# Minibinder mutations against a Pseudobutyrivibrio WXG100 protein

The target was a WXG100 protein (proteins of 100 residues with WXG) from Pseudobutyrivibrio, or possibly one domain of it.

Target sequence: MGAIKGTVADIARSGQQLVTFSEDLSAELASIKSTVDEIGEMTFGSASDKLLDVYYSLNEDLQKYVVELNTLGTNVQTSASNLETIDSEASANLSYEG

Starting binder: QSPLKLAKQQEKEIKIVIELAADDGGPAGKFKSAGLKTFLKGWKKVIKKIKKADKIIKKLLKADDDEDEEEEEEEEEEEEEEEE

Predicted structure:
């Protein structure tokens, strides 16, 4: 009982960490965007234009990653809850060999 | 494919632009270099968090996928901050 609950607790904690990371990443990306907007107004040649083009494309991909990370974290938490339920039912209703 | 790989490429490009701005000299160049350093610092934080998230995800996938997998040597990244 304790060993299985310890593993499920680790899985649940990992899911929560992923959710927290997604929120932290979203905040960091917003902060970076403000900095980029300031840098972009201070034009200093074609090198900065290239940098901004790459940044814009990368920022779009990272916004999608943030959403996927949040969804994965939530799904991991749900899976941990399901594992705890299955373990309880297995203890009460023996698994059957098919 | 991997957002981490793309973010590392952006970090390298930012470093190059910082050096070019500082090397061109003048007060305007130094001011722009300082703004770019702030930008770089933000990206370093993003990269660190993505690395941690990827490790957690790999751990979860390995626990779910109970298959024989050979461990791959991971590149070491040594970054020592000299702050006093």
């Amino acid at each position: 009982m304790g060993a299985i609950k310890g593993t499920v607790a680790d899985i649940a904690r990992s899911g929560q960490q992923l959710v927290t990371f997604s929120e932290d990443l979203s905040a960091e990306l917003a902060s970076i965007k403000s900095t980029v907007d300031e840098i972009g107004e201070m034009t200093f040649g074609s090198a900065s234009d290239k940098l901004l083009d790459v940044y814009y494309s990368l920022n779009e991909d990272l916004q999608k990653y943030v959403v996927e990370l949040n969804t994965l974290g939530t799904n991991v938490q749900t899976s941990a809850s399901n594992l705890e339920t299955i373990d309880s039912e297995a203890s009460a209703n023996l698994s059957y060999e098919g | 494919q991997s957002p981490l790989k793309l973010a590392k490429q952006q970090e390298k490009e930012i470093k190059i632009v910082i050096e070019l701005a500082a090397d061109d000299g003048g007060p305007a160049g130094k001011f722009k270099s300082a703004g770019l350093k702030t930008f770089l610092k933000g990206w370093k934080k993003v990269i660190k968090k993505i690395k941690k998230a990827d490790k957690i995800i790999k751990k979860l996938l390995k626990a779910d996928d109970d298959e024989d997998e050979e461990e791959e040597e991971e590149e070491e990244e040594e970054e020592e901050e000299e702050e006093e």

All structures and binding outcomes described here were predicted by computation, and none was measured in an experiment.

## Step 1: L6Q and Q10F

With L6Q and Q10F in its first helix, the binder ranked better and became the template, the design on which further mutations were made. Binder Gln10 had touched target Val54 and Leu58, and Phe10 kept both while reaching Leu51 and Tyr55. Binder position 6 still met target Leu58, although binder Phe39 lost target Leu51. The new ring probably covered this hydrophobic patch better than an amide had, but the mutations were not tested separately.

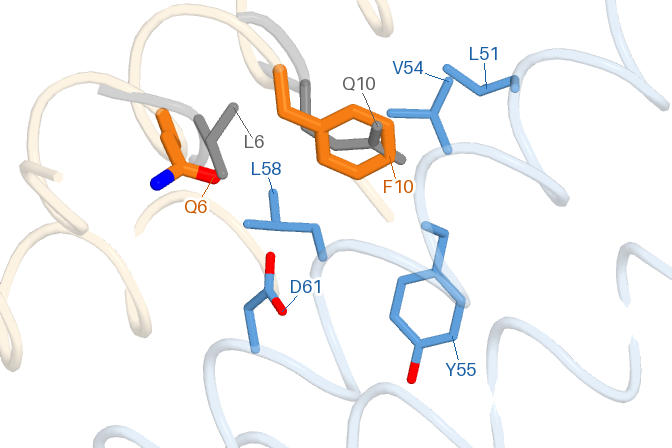
Q10F and L6Q beside target Leu51, Val54, Tyr55 and Leu58, with old side chains in gray, new ones in orange and target residues in blue. Here and below, any dashes link polar atoms that lie close in one sampled model; the text follows the consensus of the predictions, so the two can differ.

## Step 2: P3L

P3L was predicted to be harmful and was dropped. At the start of the first helix, binder Pro3 had rested against target Tyr65, and leucine added Leu62. Farther away, binder Ile14 lost target Leu51, and binder Lys32 lost both target Met42 and its hydrogen bond to the Thr43 backbone. Those losses may have outweighed the local gain.

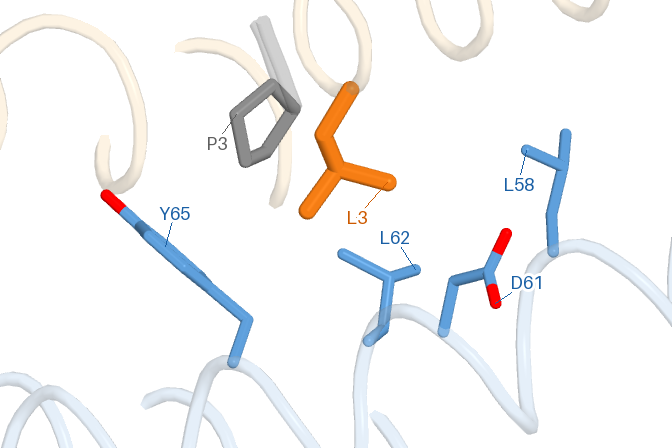
P3L with target Leu58, Asp61, Leu62 and Tyr65.

## Step 3: K52E

K52E left computed binding about the same, so the template stayed as it was. Either side chain on the binder's second helix lay against target Phe21, though binder Lys32 lost its hydrogen bond to target Thr43. Tolerance of a reversed charge suggests that the ring mainly met the carbon stem common to both residues.

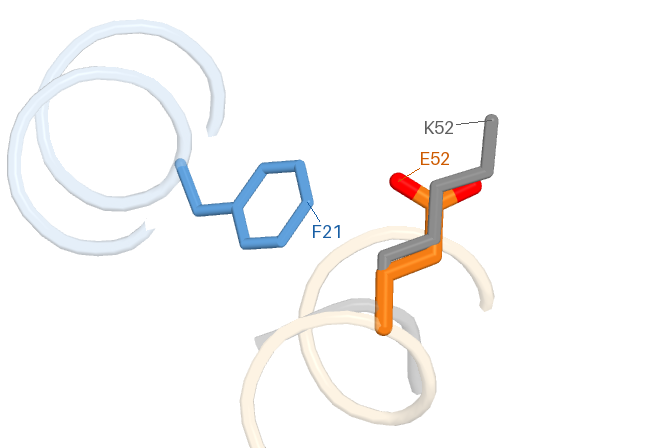
K52E next to target Phe21.

## Step 4: I14F, K32F and G35Y

Computed binding went down with I14F, K32F and G35Y, and none was kept. Binder Phe14 touched target Leu51 just as isoleucine had, and binder Tyr35 reached target Met42. Binder Lys32 had lain along the target loop from Met42 to Phe44, hydrogen bonding to the Thr43 backbone, whereas Phe32 met only Ile39 and Met42. A phenyl ring cannot supply that bond, but the other bulky substitutions could also have contributed.

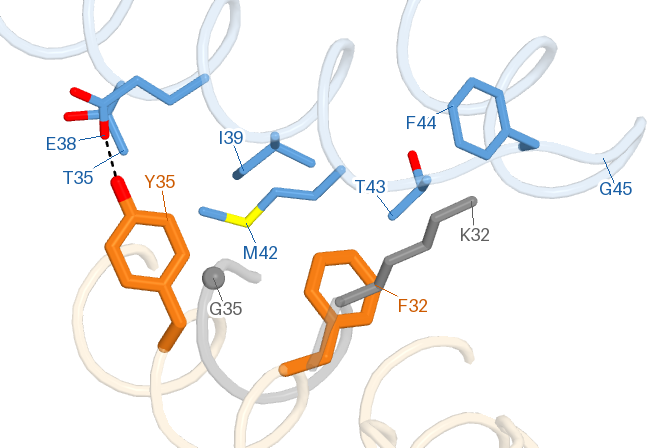
K32F and G35Y near target Ile39, Met42, Thr43 and Phe44.

## Step 5: F39Y, K45Q and I57V

The design carrying F39Y, K45Q and I57V ranked far worse and was discarded. It could not be placed reliably on the target, so its contacts were unknown. In the template, binder Phe39 sat among target Ile32, Val36, Ile39 and Tyr55, binder Lys45 met target Glu28, and binder Ile57 met target Leu18 and Leu72. Burying a hydroxyl at position 39 is one plausible cost, alongside the lost charge and the shorter hydrophobic side chain.

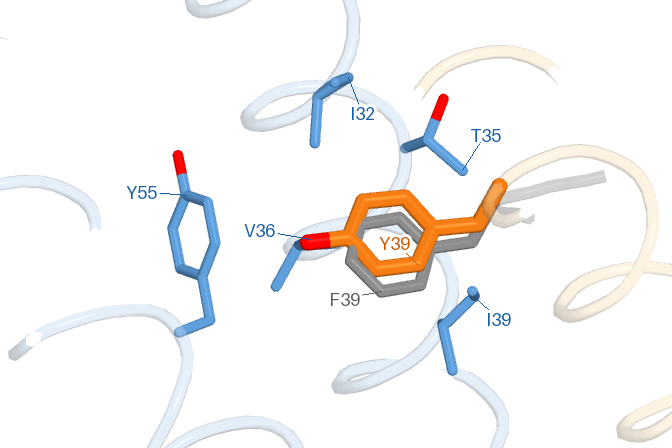
F39Y with target Ile32, Val36, Ile39 and Tyr55.

## Step 6: E13M and F31T

E13M with F31T was expected to enhance affinity, and both entered the template. Binder Glu13 had only grazed target Leu51 and Val54, while Met13 settled against both. Binder Thr31 gave up the contact that phenylalanine had made with target Met42, and binder Ile14 and Phe39 lost target Leu51 and Tyr55, respectively. A flexible, nonpolar methionine likely suited this patch better than a carboxylate, although its share of the gain was not isolated.

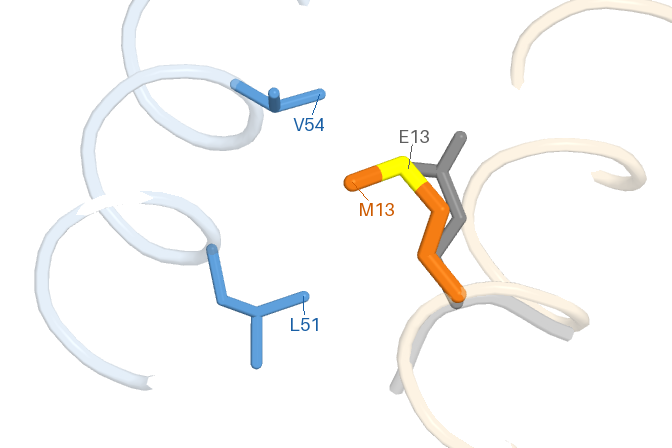
E13M beside target Leu51 and Val54.

## Step 7: W43F and L60H

Together, W43F and L60H were expected to hurt, and the template was retained. Binder Trp43, midway along the second helix, had spanned target Ile32, Tyr55, Leu58 and Leu62, but the smaller phenylalanine missed Tyr55. Binder His60 kept leucine's contact with target Ser14 and lost Val76. Reduced hydrophobic coverage at either site could explain the result, despite new contacts from binder Val17, Lys32 and Phe39.

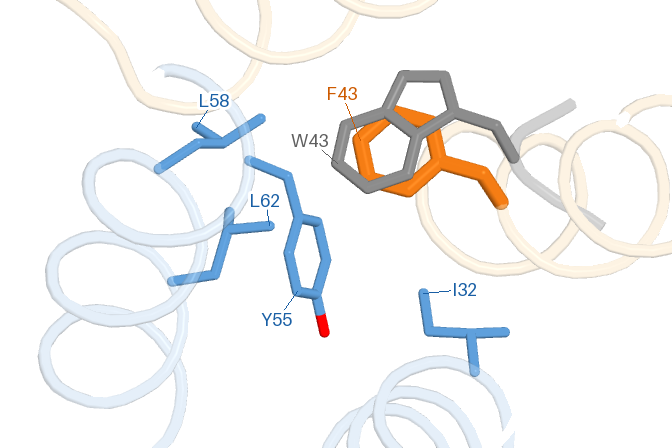
W43F among target Ile32, Tyr55, Leu58 and Leu62.

## Step 8: K45R, V46A and A63D

The combination of K45R, V46A and A63D was predicted to be harmless but was not adopted. Binder Arg45 preserved a positive charge beside target Glu28, and binder position 63 had no lasting contact in either form. Binder Val46 had met target Glu28 and Leu29, whereas alanine only skimmed Leu25 and Ile32. Valine's contacts were apparently dispensable here, or were offset as binder Phe39 regained target Tyr55.

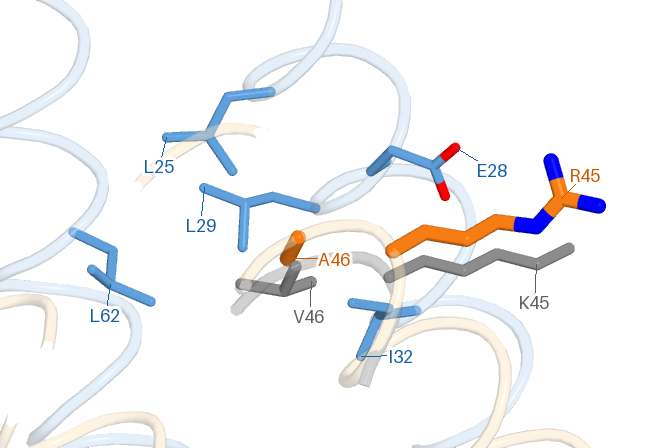
V46A and K45R with target Leu25, Glu28, Leu29 and Ile32.

## Step 9: Q6N and I50K

Computed binding went down sharply with Q6N and I50K, which were rejected. The shorter binder Asn6 no longer reached target Leu58. Binder Lys50 kept isoleucine's contact with target Tyr65 but lost Leu25, and binder Pro3 came away from target Tyr65. A charge facing this nonpolar surface was probably costly, though the effect of Q6N could not be separated.

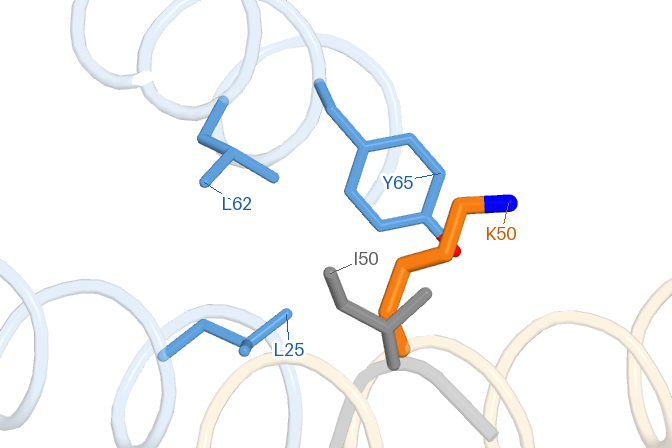
I50K near target Leu25, Leu62 and Tyr65.

## Step 10: P3I, K52N and I57T

After P3I, K52N and I57T, the design ranked about level with the template, which stayed in place. Binder Ile3 added target Asp61 and Leu62 to proline's contact with Tyr65, and binder Asn52 remained on target Phe21. Binder Thr57 only brushed target Leu18 and Leu72, which isoleucine had contacted fully. Gains and losses may have cancelled, or each may have mattered little.

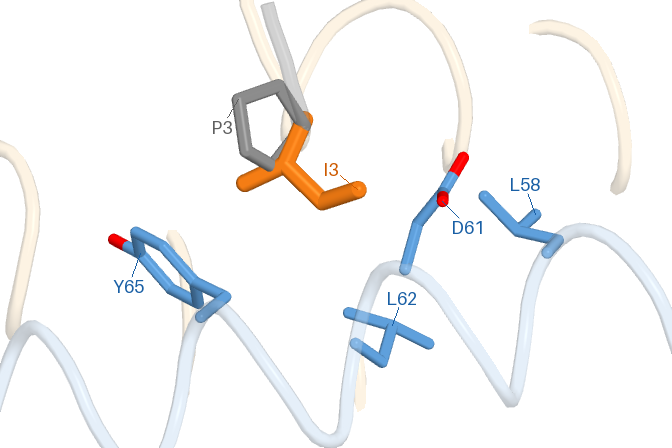
P3I with target Leu58, Asp61, Leu62 and Tyr65.

## Step 11: A7E

A7E was expected to reduce affinity and was left out. Binder Ala7 had made a glancing contact with target Leu58, while glutamate found no stable partner. Binder Trp43 also lost target Tyr55, although binder Pro3 and Val17 gained contacts. A larger, charged residue beside the hydrophobic interface may have shifted how the helices sat.

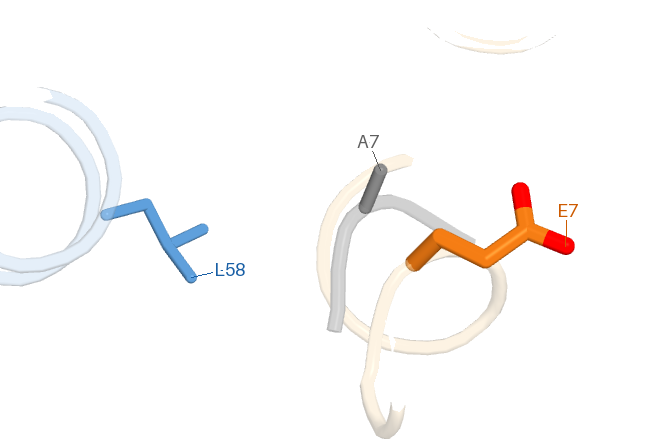
A7E beside target Leu58.

## Step 12: Q6M and F10S

Q6M and F10S were predicted to be very harmful, and neither was carried forward. No dependable model of the complex emerged. In the template, binder Gln6 touched target Leu58, and binder Phe10 covered target Leu51, Val54, Tyr55 and Leu58. A small, polar serine could hardly replace that ring, an inference consistent with step 1, although position 6 changed both times.

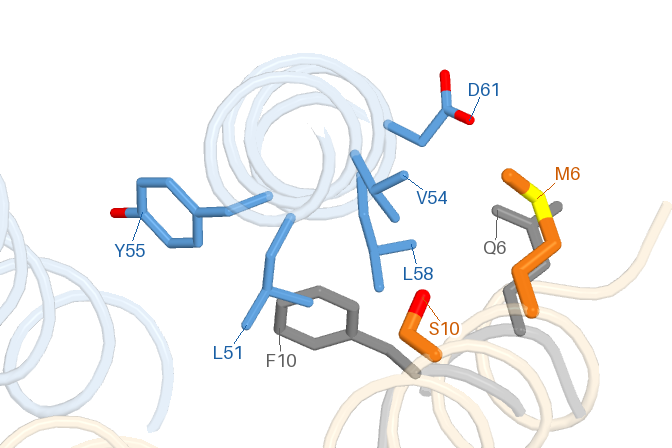
F10S and Q6M with target Leu51, Val54, Tyr55 and Leu58.

## Step 13: W43L

On its own, W43L ranked worse, so tryptophan stayed. Binder Leu43 made only faint contact with target Ile32 and Leu58 and missed Tyr55 and Leu62, all of which tryptophan had reached. Binder Gln6 and Val46 also lost target Leu58 and Leu29, respectively. Together with step 7, this suggests that the site called for the breadth of an indole ring as well as hydrophobicity.

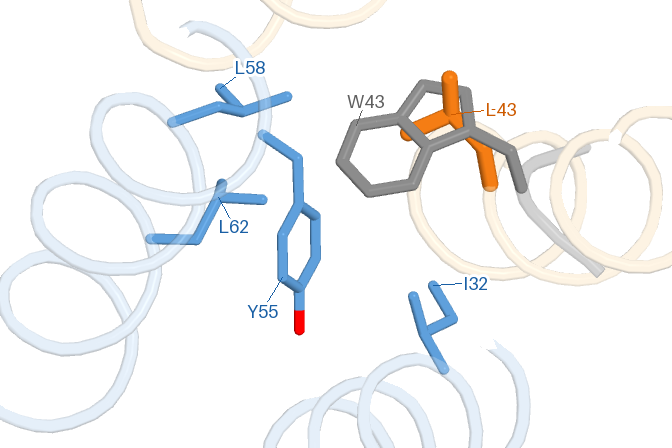
W43L among target Ile32, Tyr55, Leu58 and Leu62.

## Step 14: A53F and L60N

A53F and L60N lowered computed binding and were set aside. Binder Phe53 kept alanine's contacts with target Phe21 and Leu69 and added Leu18, Ser22 and Tyr65, while binder Ile57 lost target Leu18. Binder Asn60 held target Ser14 but, like histidine earlier, lost Val76. The ring may have crowded its neighbor, or the loss of leucine may have outweighed any benefit.

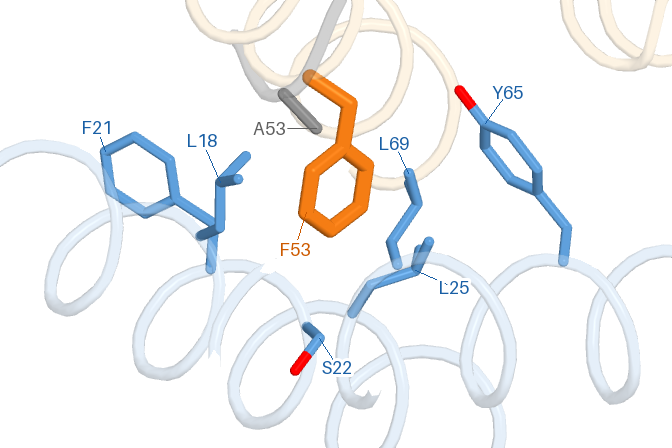
A53F with target Leu18, Phe21, Ser22, Tyr65 and Leu69.

## Step 15: L36V, K45F and L60A

L36V, K45F and L60A were expected to reduce affinity greatly, leaving the template unchanged. The binder's placement became too uncertain to read contacts from. Previously, binder Leu36 had grazed target Leu51, binder Lys45 had met target Glu28, and binder Leu60 had covered target Ser14 and Val76. Removing the charge near that glutamate and shortening binder Leu60 are both plausible causes.

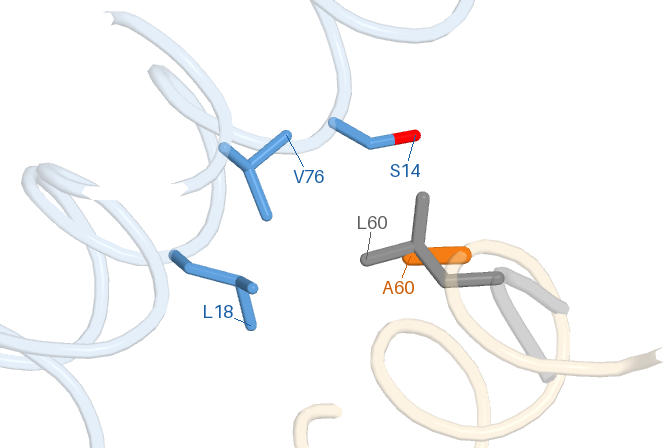
L60A near target Ser14, Leu18 and Val76.

## Step 16: K49I

K49I was predicted to be helpful and joined the template. Binder Lys49 had contacted target Asp24, Leu25 and Glu28, and isoleucine exchanged Glu28 for Phe21. Binder Phe39 also recovered target Tyr55. Although lysine had acidic partners nearby, a branched hydrocarbon against target Phe21 and Leu25 was apparently worth more, perhaps because exposed charge pairs must compete with water.

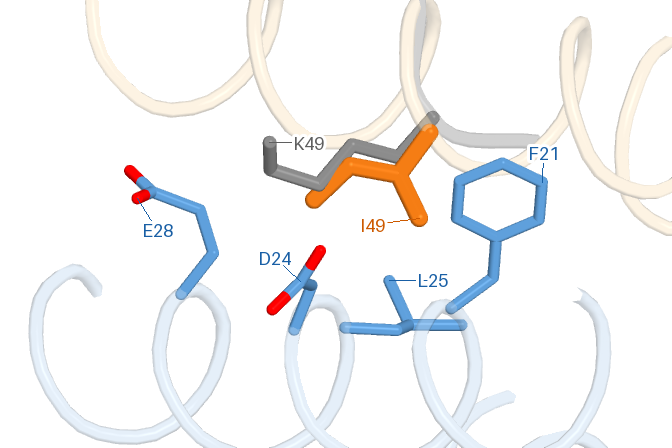
K49I beside target Phe21, Asp24, Leu25 and Glu28.

## Step 17: V17H, A22I and G42Q

Computed binding went up with V17H, A22I and G42Q, and this design became the template. Binder Val17 had touched target Ser48 and Leu51, while His17 kept Leu51 and hydrogen bonded to the Ala47 backbone. Binder Gly42 had scarcely reached the target, but Gln42 lay against target Ile32 and hydrogen bonded to Ser31 and Thr35. Binder Val46 lost target Ile32, and binder position 22 remained outside the interface. The new hydrogen bonds offer a likely explanation, though no mutation was tested alone.

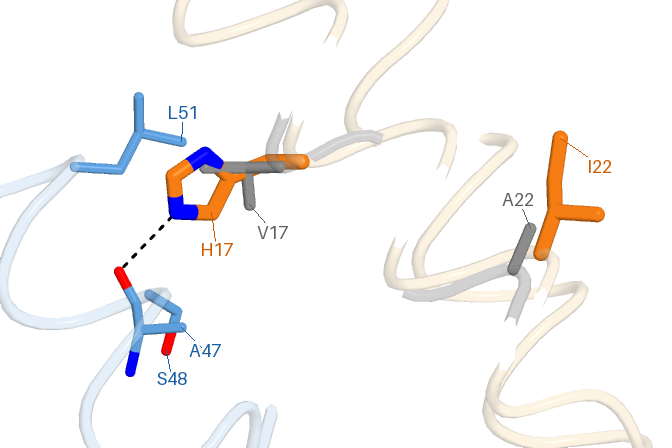
V17H and A22I, shown with target Ala47, Ser48 and Leu51.

## Step 18: P3I, K32Y and G35P

P3I, K32Y and G35P made little difference to computed binding and were not retained. Binder Ile3 again added target Asp61 and Leu62. Binder Tyr32 kept lysine's contact with target Phe44 and added Ile39, Met42 and Ser48. Binder Pro35 met target Glu38, Ile39 and Met42, where glycine had hardly engaged. The contacts did not explain why this broader interface ranked no better.

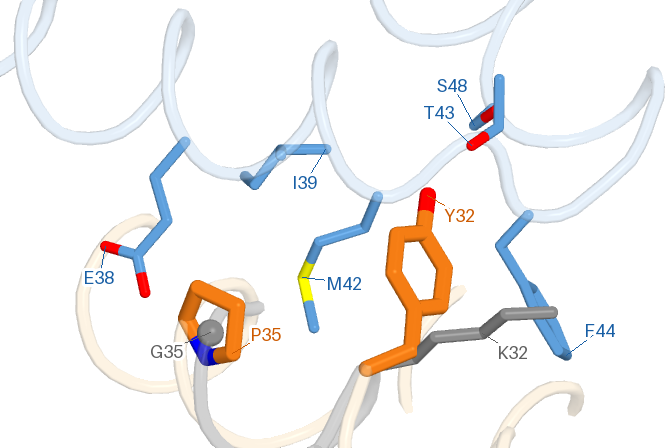
K32Y and G35P with target Glu38, Ile39, Met42, Phe44 and Ser48.

## The final design

The best design was the template from step 17, which ranked far better than the start and had a confidently predicted interface. It carried L6Q, Q10F, E13M, V17H, A22I, F31T, G42Q and K49I.

Final binder: QSPLKQAKQFEKMIKIHIELAIDDGGPAGKTKSAGLKTFLKQWKKVIKIIKKADKIIKKLLKADDDEDEEEEEEEEEEEEEEEE

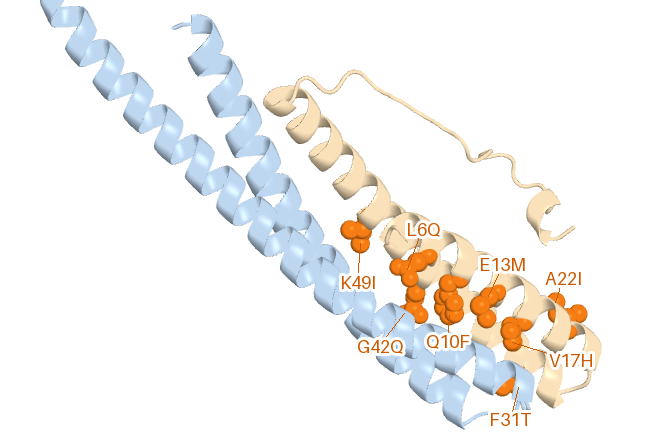
The whole final complex, with the target in pale blue, the binder in pale orange and side chains that differ from the start as orange spheres.

## What the predictions favored

The predictions favored hydrophobic side chains along the target's helices, centered on binder Phe10, Phe39 and Trp43 around target Ile32, Tyr55 and Leu58. Single mutations supported the large tryptophan at binder position 43 and isoleucine over lysine at 49. Combined mutations pointed less directly to phenylalanine at binder positions 10 and 39, methionine at 13, isoleucine at 50 and leucine at 60.

Polar residues appeared to fit where they had specific partners: binder His17 with the target Ala47 backbone, binder Gln42 with target Ser31 and Thr35, and possibly lysine or arginine at binder position 45 with target Glu28. Binder position 52 accepted either charge or a neutral amide.

The predictions argued against leucine at binder position 3, glutamate at 7 and a smaller residue at 43, and probably against serine at 10, a hydroxyl at 39, a charge at 50 and small or polar residues at 60. Extra contacts from binder positions 3, 32, 35 and 53 brought no predicted gain in the designs tried.